# A nanobody against NifZ, replacement by replacement

The target, nitrogen fixation protein NifZ: MAYRVGDRVRAAQALGNGDRRIPQGRAGRVLRVDEGLFRTTYAVEFAAGLLDDSAILTDLSEENLEPGDGW

The starting nanobody, a VHH of 125 residues: QVQLVESGGGSVQAGGSLRLSCAASGRTDGLAAAAWFRQAPGKERENVAVIVLLSGSTYYAESVKGRFTISRDNAKNTVYLQMNSLKPEDTAVYYCAAVNPGFVILGRPESYNYWGQGTQVTVSS

Predicted starting complex, target first:
Amino acid sequence: MAYRVGDRVRAAQALGNGDRRIPQGRAGRVLRVDEGLFRTTYAVEFAAGLLDDSAILTDLSEENLEPGDGW
Amino acid sequence: QVQLVESGGGSVQAGGSLRLSCAASGRTDGLAAAAWFRQAPGKERENVAVIVLLSGSTYYAESVKGRFTISRDNAKNTVYLQMNSLKPEDTAVYYCAAVNPGFVILGRPESYNYWGQGTQVTVSS
């Protein structure tokens, strides 16, 4: 269940910390796949229509994501 | 550490055009996004446009959509803001900003690590 650059995904749970959070279910698109020695991580662009609600998160694991648009 | 220098500001009549440049130097490889913000006297700094450097995706404030275009030249480590059909309401100091990978809310100035000194844009009627 690996994701590739360009895949549409959703946040599988709320992501972030403190007062900066992306809610569970927020739609996003995979920007980059970082394949390390022991794990794969993802950078995802979460678009929400408004600039203040759109975000980029990096260092996400596969478990932080789910398929986004009716795969 | 990254240094950003804006240029291209100035005075122009309403309906005119200007192109702002933001030259980046230092450790610019790996920046996640760059943005333009502006601040008019007595108002809070607001986002104008964002380019996500990882993907090339662009985002615009509603007030500038269709008139402004953010772009980049990776070879020159430079981001541009092409401003067309300028209005007096566009008068402000324009700031270039950039950010490292992490958690970035694209339109929020507090997401951005690096800031230029600003360049004045004045649009007269």

Residues are numbered sequentially along each chain, not by an antibody scheme. Every structure and every effect on binding described here was predicted by computation, and none was measured.

## The site

The nanobody met NifZ mainly through two loops. In CDR3, G102, V104 and L106 hydrogen-bonded through their backbones to target T58, I56 and S54, while F103 lay against a loop region around target R20. In CDR2, S55, S57 and Y59 hydrogen-bonded to target E45. Framework residue N47 rested on target L51.

Each variant was made from, and compared with, the best design up to that point, called the parent sequence.

## L106I and R108G

Binder L106 lay against target S54 and I56, and R108 grazed target D52. With isoleucine and glycine in their places, computed binding went down. No reliable pose emerged, so neither the altered branching at 106 nor the added flexibility at 108 could be singled out.

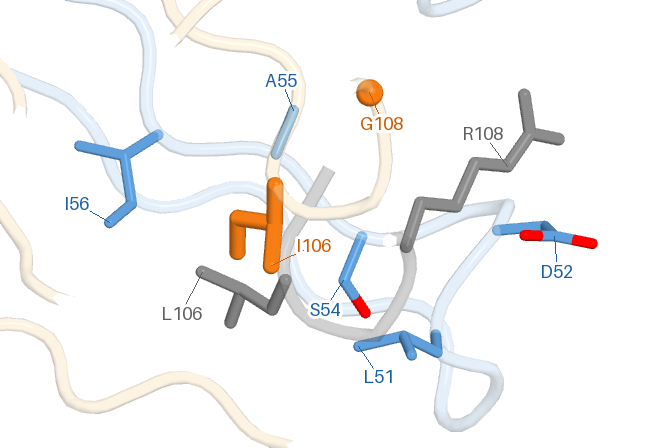
L106I and R108G near target D52, S54 and I56, with old side chains gray, new ones orange and target residues blue. These views use one predicted model apiece and draw its polar contacts as dashes; the discussion ignores those that don't recur across predictions.

## S55R, S57Y, G107I and E110D

Binder S55 and S57 both bonded to target E45. G107 brushed target L51 and D52, and E110 brushed target R20. This variant underperformed badly in silico and could not be placed with confidence. Arginine can pair with glutamate, but two large side chains may not have fitted where the serines sat.

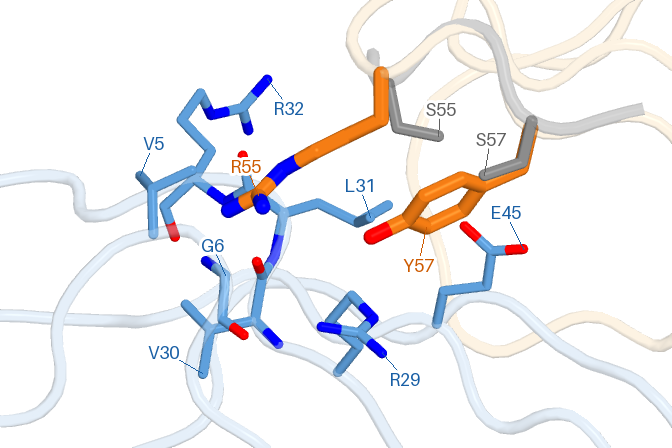
S55R and S57Y laid onto the parent's pose, near target L31, R32 and E45.

## L53F and L106I

Binder L53 in CDR2 had no lasting contact, whereas L106 sat on target S54 and I56. Computed binding fell sharply, leaving the pose uncertain. L106I had now appeared in two losing variants, which cast suspicion on it without isolating it.

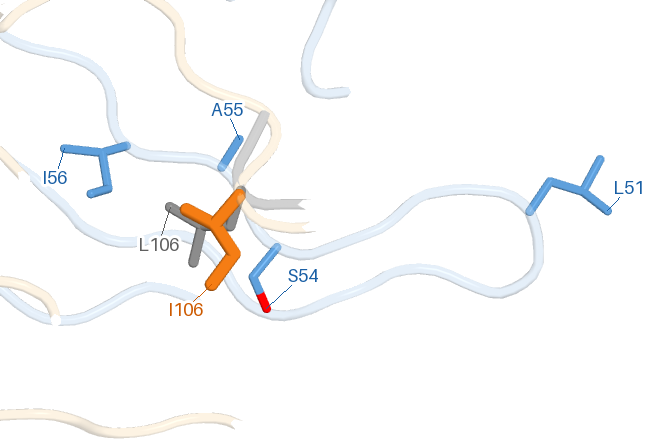
L106I beside target L51, S54, A55 and I56.

## L106Y

Tyrosine alone replaced the binder leucine lying on target S54 and I56. The variant underperformed the parent sequence in silico. No dependable pose was found, but a rigid ring may have suited this spot less well than leucine, perhaps disturbing the backbone bond to target S54.

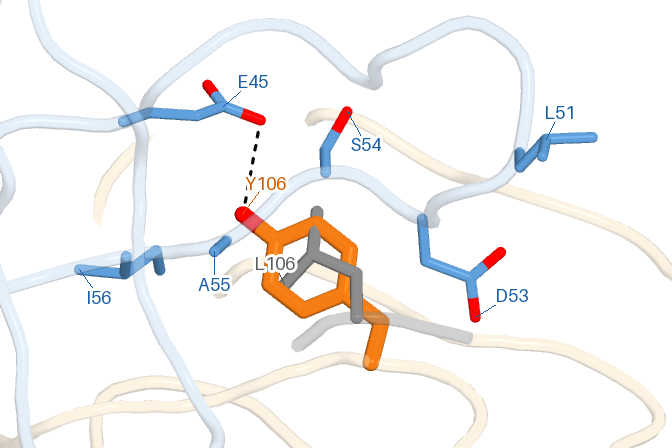
L106Y among target L51, D53, S54 and I56.

## Y59L and F103Y

Binder Y59 bonded to target E45 and touched target L51 and S54, while F103 contacted target G16, R20, R21, I22 and L57. Computed binding dropped, and the pose was unresolved. One replacement removed a hydroxyl that served E45 and the other added one to a partly nonpolar contact; either could have been costly.

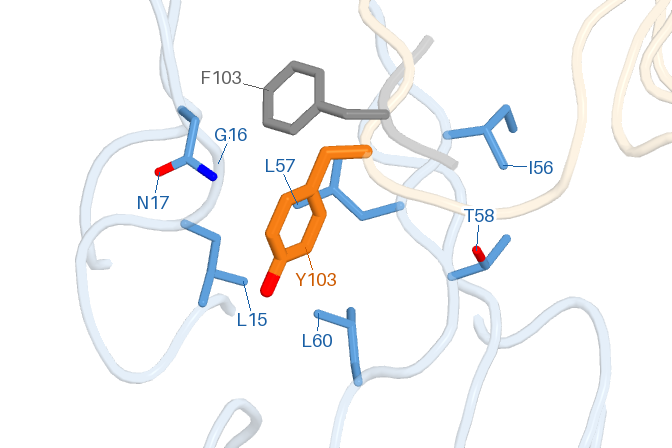
F103Y near target L15, G16, N17 and L57.

## V50P, V52M, S55P and L106F

Binder V50 skimmed target L51, V52 leaned on target E45 and I56, S55 bonded to E45, and L106 covered target S54 and I56. The four replacements brought a large fall in computed binding, with no trustworthy pose. Prolines lack a backbone NH and may have distorted CDR2, although the other replacements could also have contributed.

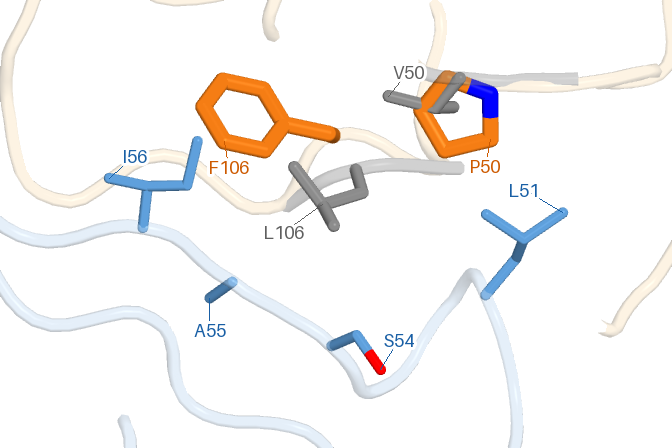
L106F and V50P laid onto the parent's pose, near target L51, S54 and I56.

## P101W

Binder P101 in CDR3 touched only target T58. With tryptophan there, computed binding went up, and the variant became the parent sequence.

The indole kept T58 and reached target L31, R32, A43 and I56. Binder F103 gained a backbone hydrogen bond to target R20, while G102 lost its main-chain pairing with T58. The gain probably came from covering a largely nonpolar strand surface beyond proline's reach.

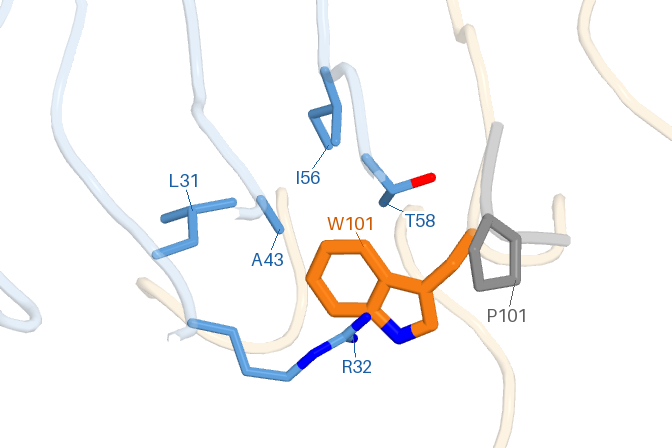
P101W against target L31, R32, A43, I56 and T58.

## L54F, V104N, I105V and R108K

Binder L54 rested on target L31, and I105 on target D52. V104 paired its backbone with target I56, and R108 now bonded to the backbone of target D19. The variant performed far below its parent in silico and yielded no firm pose. Asparagine favors extended strands less than valine, so V104N was one plausible cause among the four.

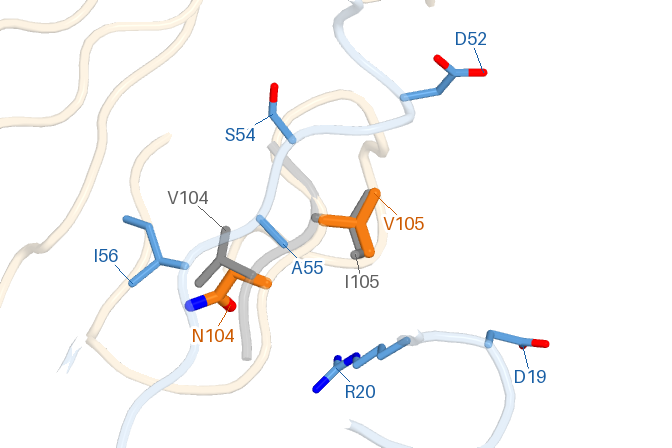
I105V and V104N near target R20, D52, A55 and I56.

## G107S and R108P

In this parent, binder G107 shared a backbone hydrogen bond with target L51, and R108 bonded to the backbone of target D19. Computed binding went down steeply. Both replacements restrict the backbone and together may have strained the loop, but there was no credible pose to confirm this.

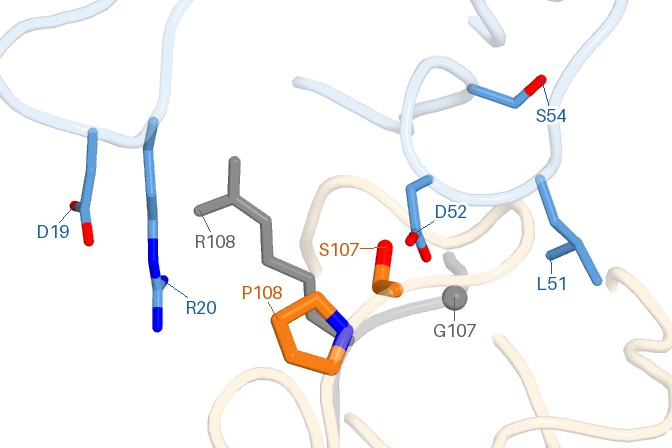
R108P and G107S laid onto the parent's pose, near target D19, R20, L51 and D52.

## S57N, G102W, F103L and I105L

Binder S57 bonded to target E45, G102 lightly touched target I56 to T58, F103 lay on target G16, R20, R21 and L57, and I105 met target D52. The result was a heavy loss of computed binding and an undetermined pose. Tryptophan may have crowded the close approach that glycine allowed, though it was not tested alone.

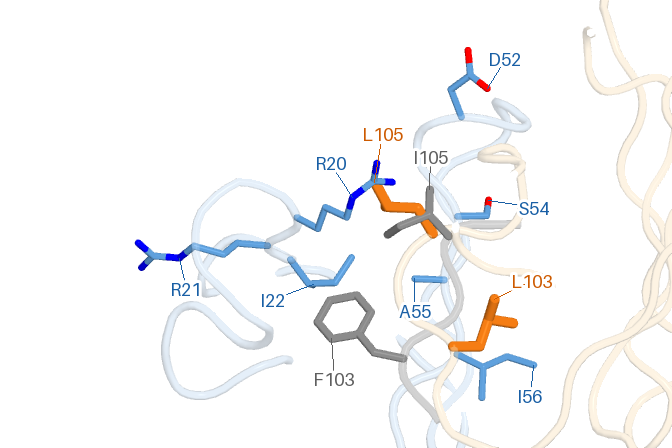
F103L and I105L near target R20, R21, I22 and D52.

## I105F and R108P

Binder I105 lay against target D52, and R108 bonded to the backbone of target D19. This pair outperformed the parent sequence in silico and was carried forward.

F105 settled on target R20, R21, I22 and A55, and P108 on R20. Binder F103 gave up its R20 contacts, and Y59 stopped packing on target E45 but kept its hydrogen bond. G102 gained a backbone bond to target T58. Nonpolar residues and arginine stems plausibly suited a hydrophobic side chain better than the acidic D52 had. The credit could not be divided, but R108P was evidently tolerable in this company.

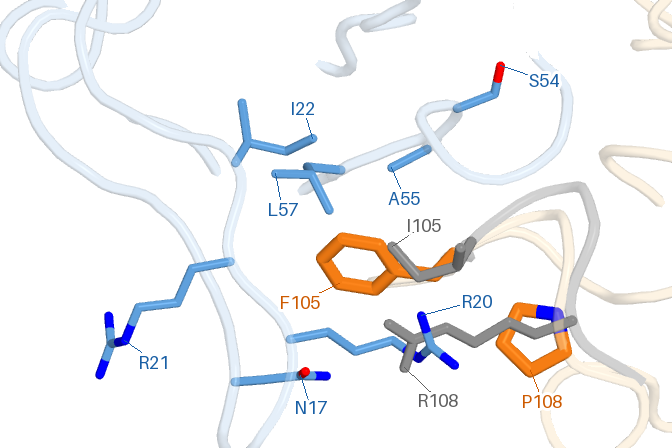
I105F and R108P with target R20, R21, I22 and A55.

## S57L, G102S, F103Q and F105M

Binder S57 bonded to target E45, and G102 to target T58. F103 now touched target G16, N17, L57 and L60, while F105 covered target R20 to I22 and A55. In silico, the variant underperformed.

L57 of the binder touched E45 without bonding, and S102 only grazed the target. Q103 bonded to the T58 backbone but left G16 and N17, and M105 lost R21 and I22 while picking up target D53. The new contacts apparently did not repay the lost hydrogen bonds and aromatic packing.

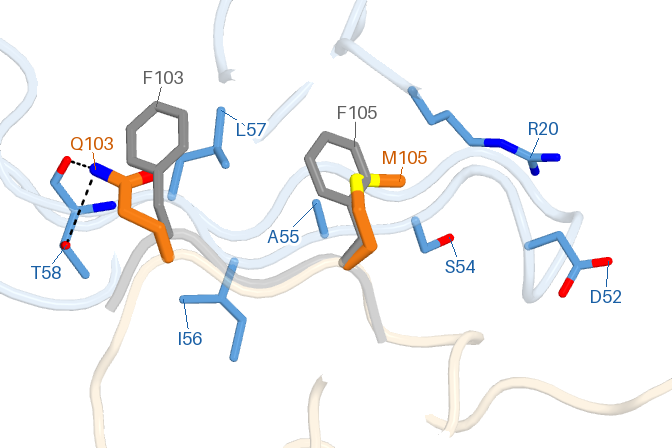
F103Q and F105M near target R20, A55, L57 and T58.

## Y59I

Binder Y59 bonded to target E45 and lay across target A47, L51 and S54. Isoleucine alone sent computed binding far down, and no pose was reliable. Tyrosine probably mattered because it offered both a flat packing face and a hydroxyl for the carboxylate, and isoleucine has neither.

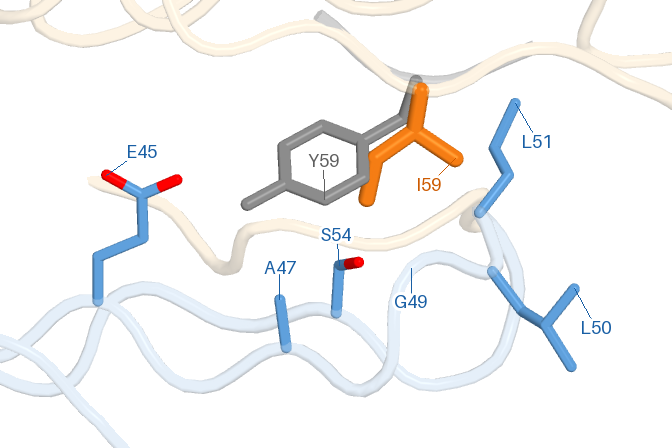
Y59I laid onto the parent's pose, near target E45, A47, L51 and S54.

## L53F, W101F, G107S and N113D

Binder L53 and N113 had no stable contacts. W101 covered target L31, R32, A43 and I56, and G107 skimmed target L51, D52 and S54. Computed binding rose, making this variant the parent sequence.

S107 touched L51 and hydrogen-bonded to D52, while F105 added target L57. The smaller F101 retained only R32 and I56, and F53 and D113 stayed off the target. The serine's new bond was a plausible source of the gain, though not an isolated one. L53F and G107S had both appeared in losing variants, so their effects seemed to depend on the surrounding sequence or to have been masked.

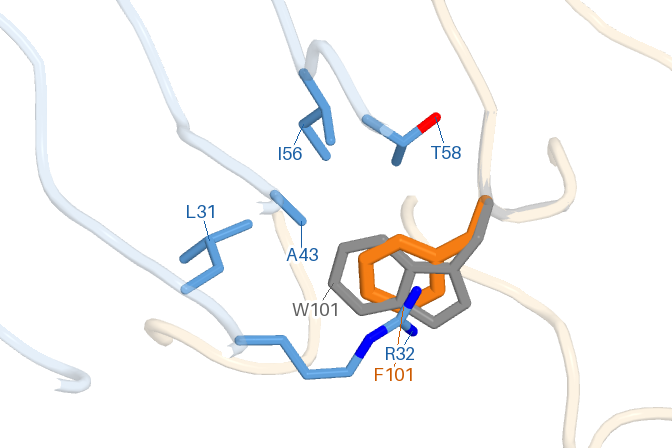
W101F beside target L31, R32, A43 and I56.

## L54F, S57K, Y59L and P108S

Binder L54 touched target L31, S57 and Y59 bonded to target E45, and P108 rested on target R20. The variant underperformed by a wide margin in silico, without a settled pose. Removing two hydroxyls from around E45 was a likely cause, and lysine's positive charge did not rescue the combination.

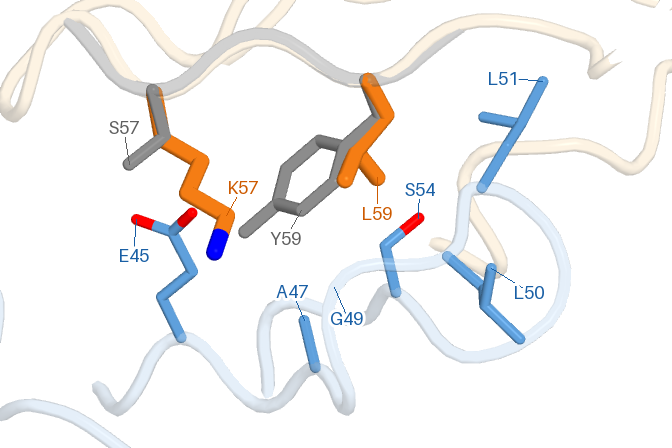
Y59L and S57K laid onto the parent's pose, near target E45, A47 and L51.

## L106D

Binder L106 paired its backbone with target S54 and lay on S54, A55 and I56. With aspartate, computed binding plunged and the pose became uncertain. A carboxylate was probably ill suited to a nonpolar contact near the acidic target D52 and D53. Together with the tyrosine result, this suggested a need for both leucine's shape and its hydrophobicity.

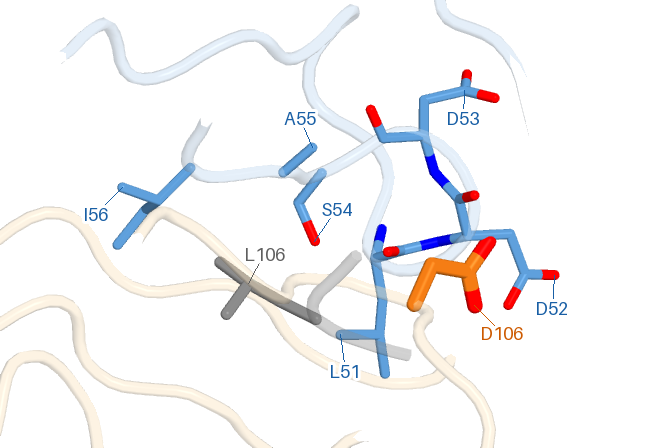
L106D laid onto the parent's pose, near target D52, D53, S54 and I56.

## S55M, F101W, G102L and S107T

Binder S55 bonded to target E45, F101 touched target R32 and I56, G102 bonded to target T58, and S107 engaged target L51 and D52. Computed binding went down greatly, and no convincing pose remained. Since tryptophan had served well at 101 earlier, the lost hydroxyl at 55 or the added bulk at 102 seemed likelier causes.

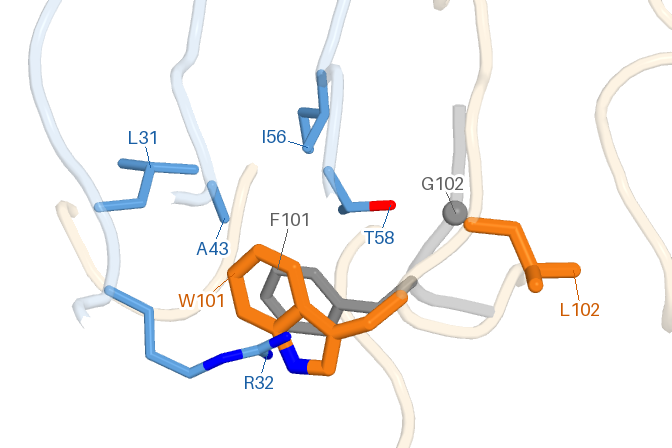
F101W and G102L near target L31, R32, I56 and T58.

## The resulting design

The best design carried L53F, P101F, I105F, G107S, R108P and N113D. It far outperformed the starting nanobody in silico, although its predicted interface was only moderately confident.

Its sequence: QVQLVESGGGSVQAGGSLRLSCAASGRTDGLAAAAWFRQAPGKERENVAVIVFLSGSTYYAESVKGRFTISRDNAKNTVYLQMNSLKPEDTAVYYCAAVNFGFVFLSPPESYDYWGQGTQVTVSS

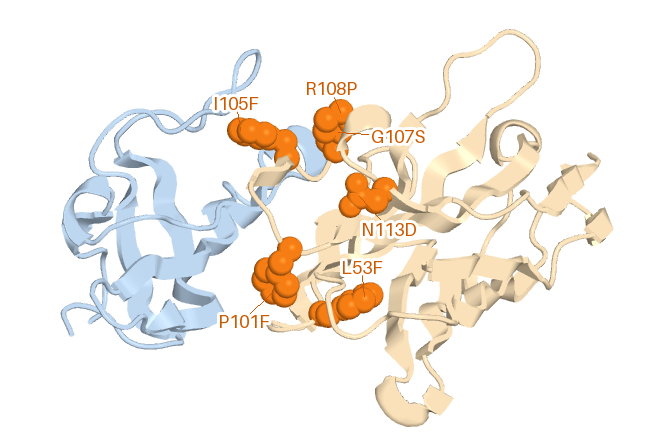
The final complex, with the target pale blue, the binder pale orange and side chains that differ from the start as orange spheres.

## What NifZ wants from a binder

The predictions favored a CDR3 whose backbone bonded to target S54, I56 and T58 through binder L106, V104 and G102. Along that stretch they favored an aromatic ring at 101 over target R32 and I56, phenylalanines at 103 and 105 against target G16, N17, R20 to I22 and L57, and leucine at 106. Serine at 107, bonding to target D52, and proline at 108, on target R20, fitted the final context but were never tested singly.

In CDR2, the predictions favored the hydroxyls of binder S55, S57 and Y59 around target E45, with the tyrosine ring on target A47 and L51. The clearest things to avoid were tyrosine or aspartate at 106 and isoleucine at 59, each of which lowered computed binding on its own. Variants that enlarged G102 or replaced either E45-binding serine also always lost, though only in combination with other changes.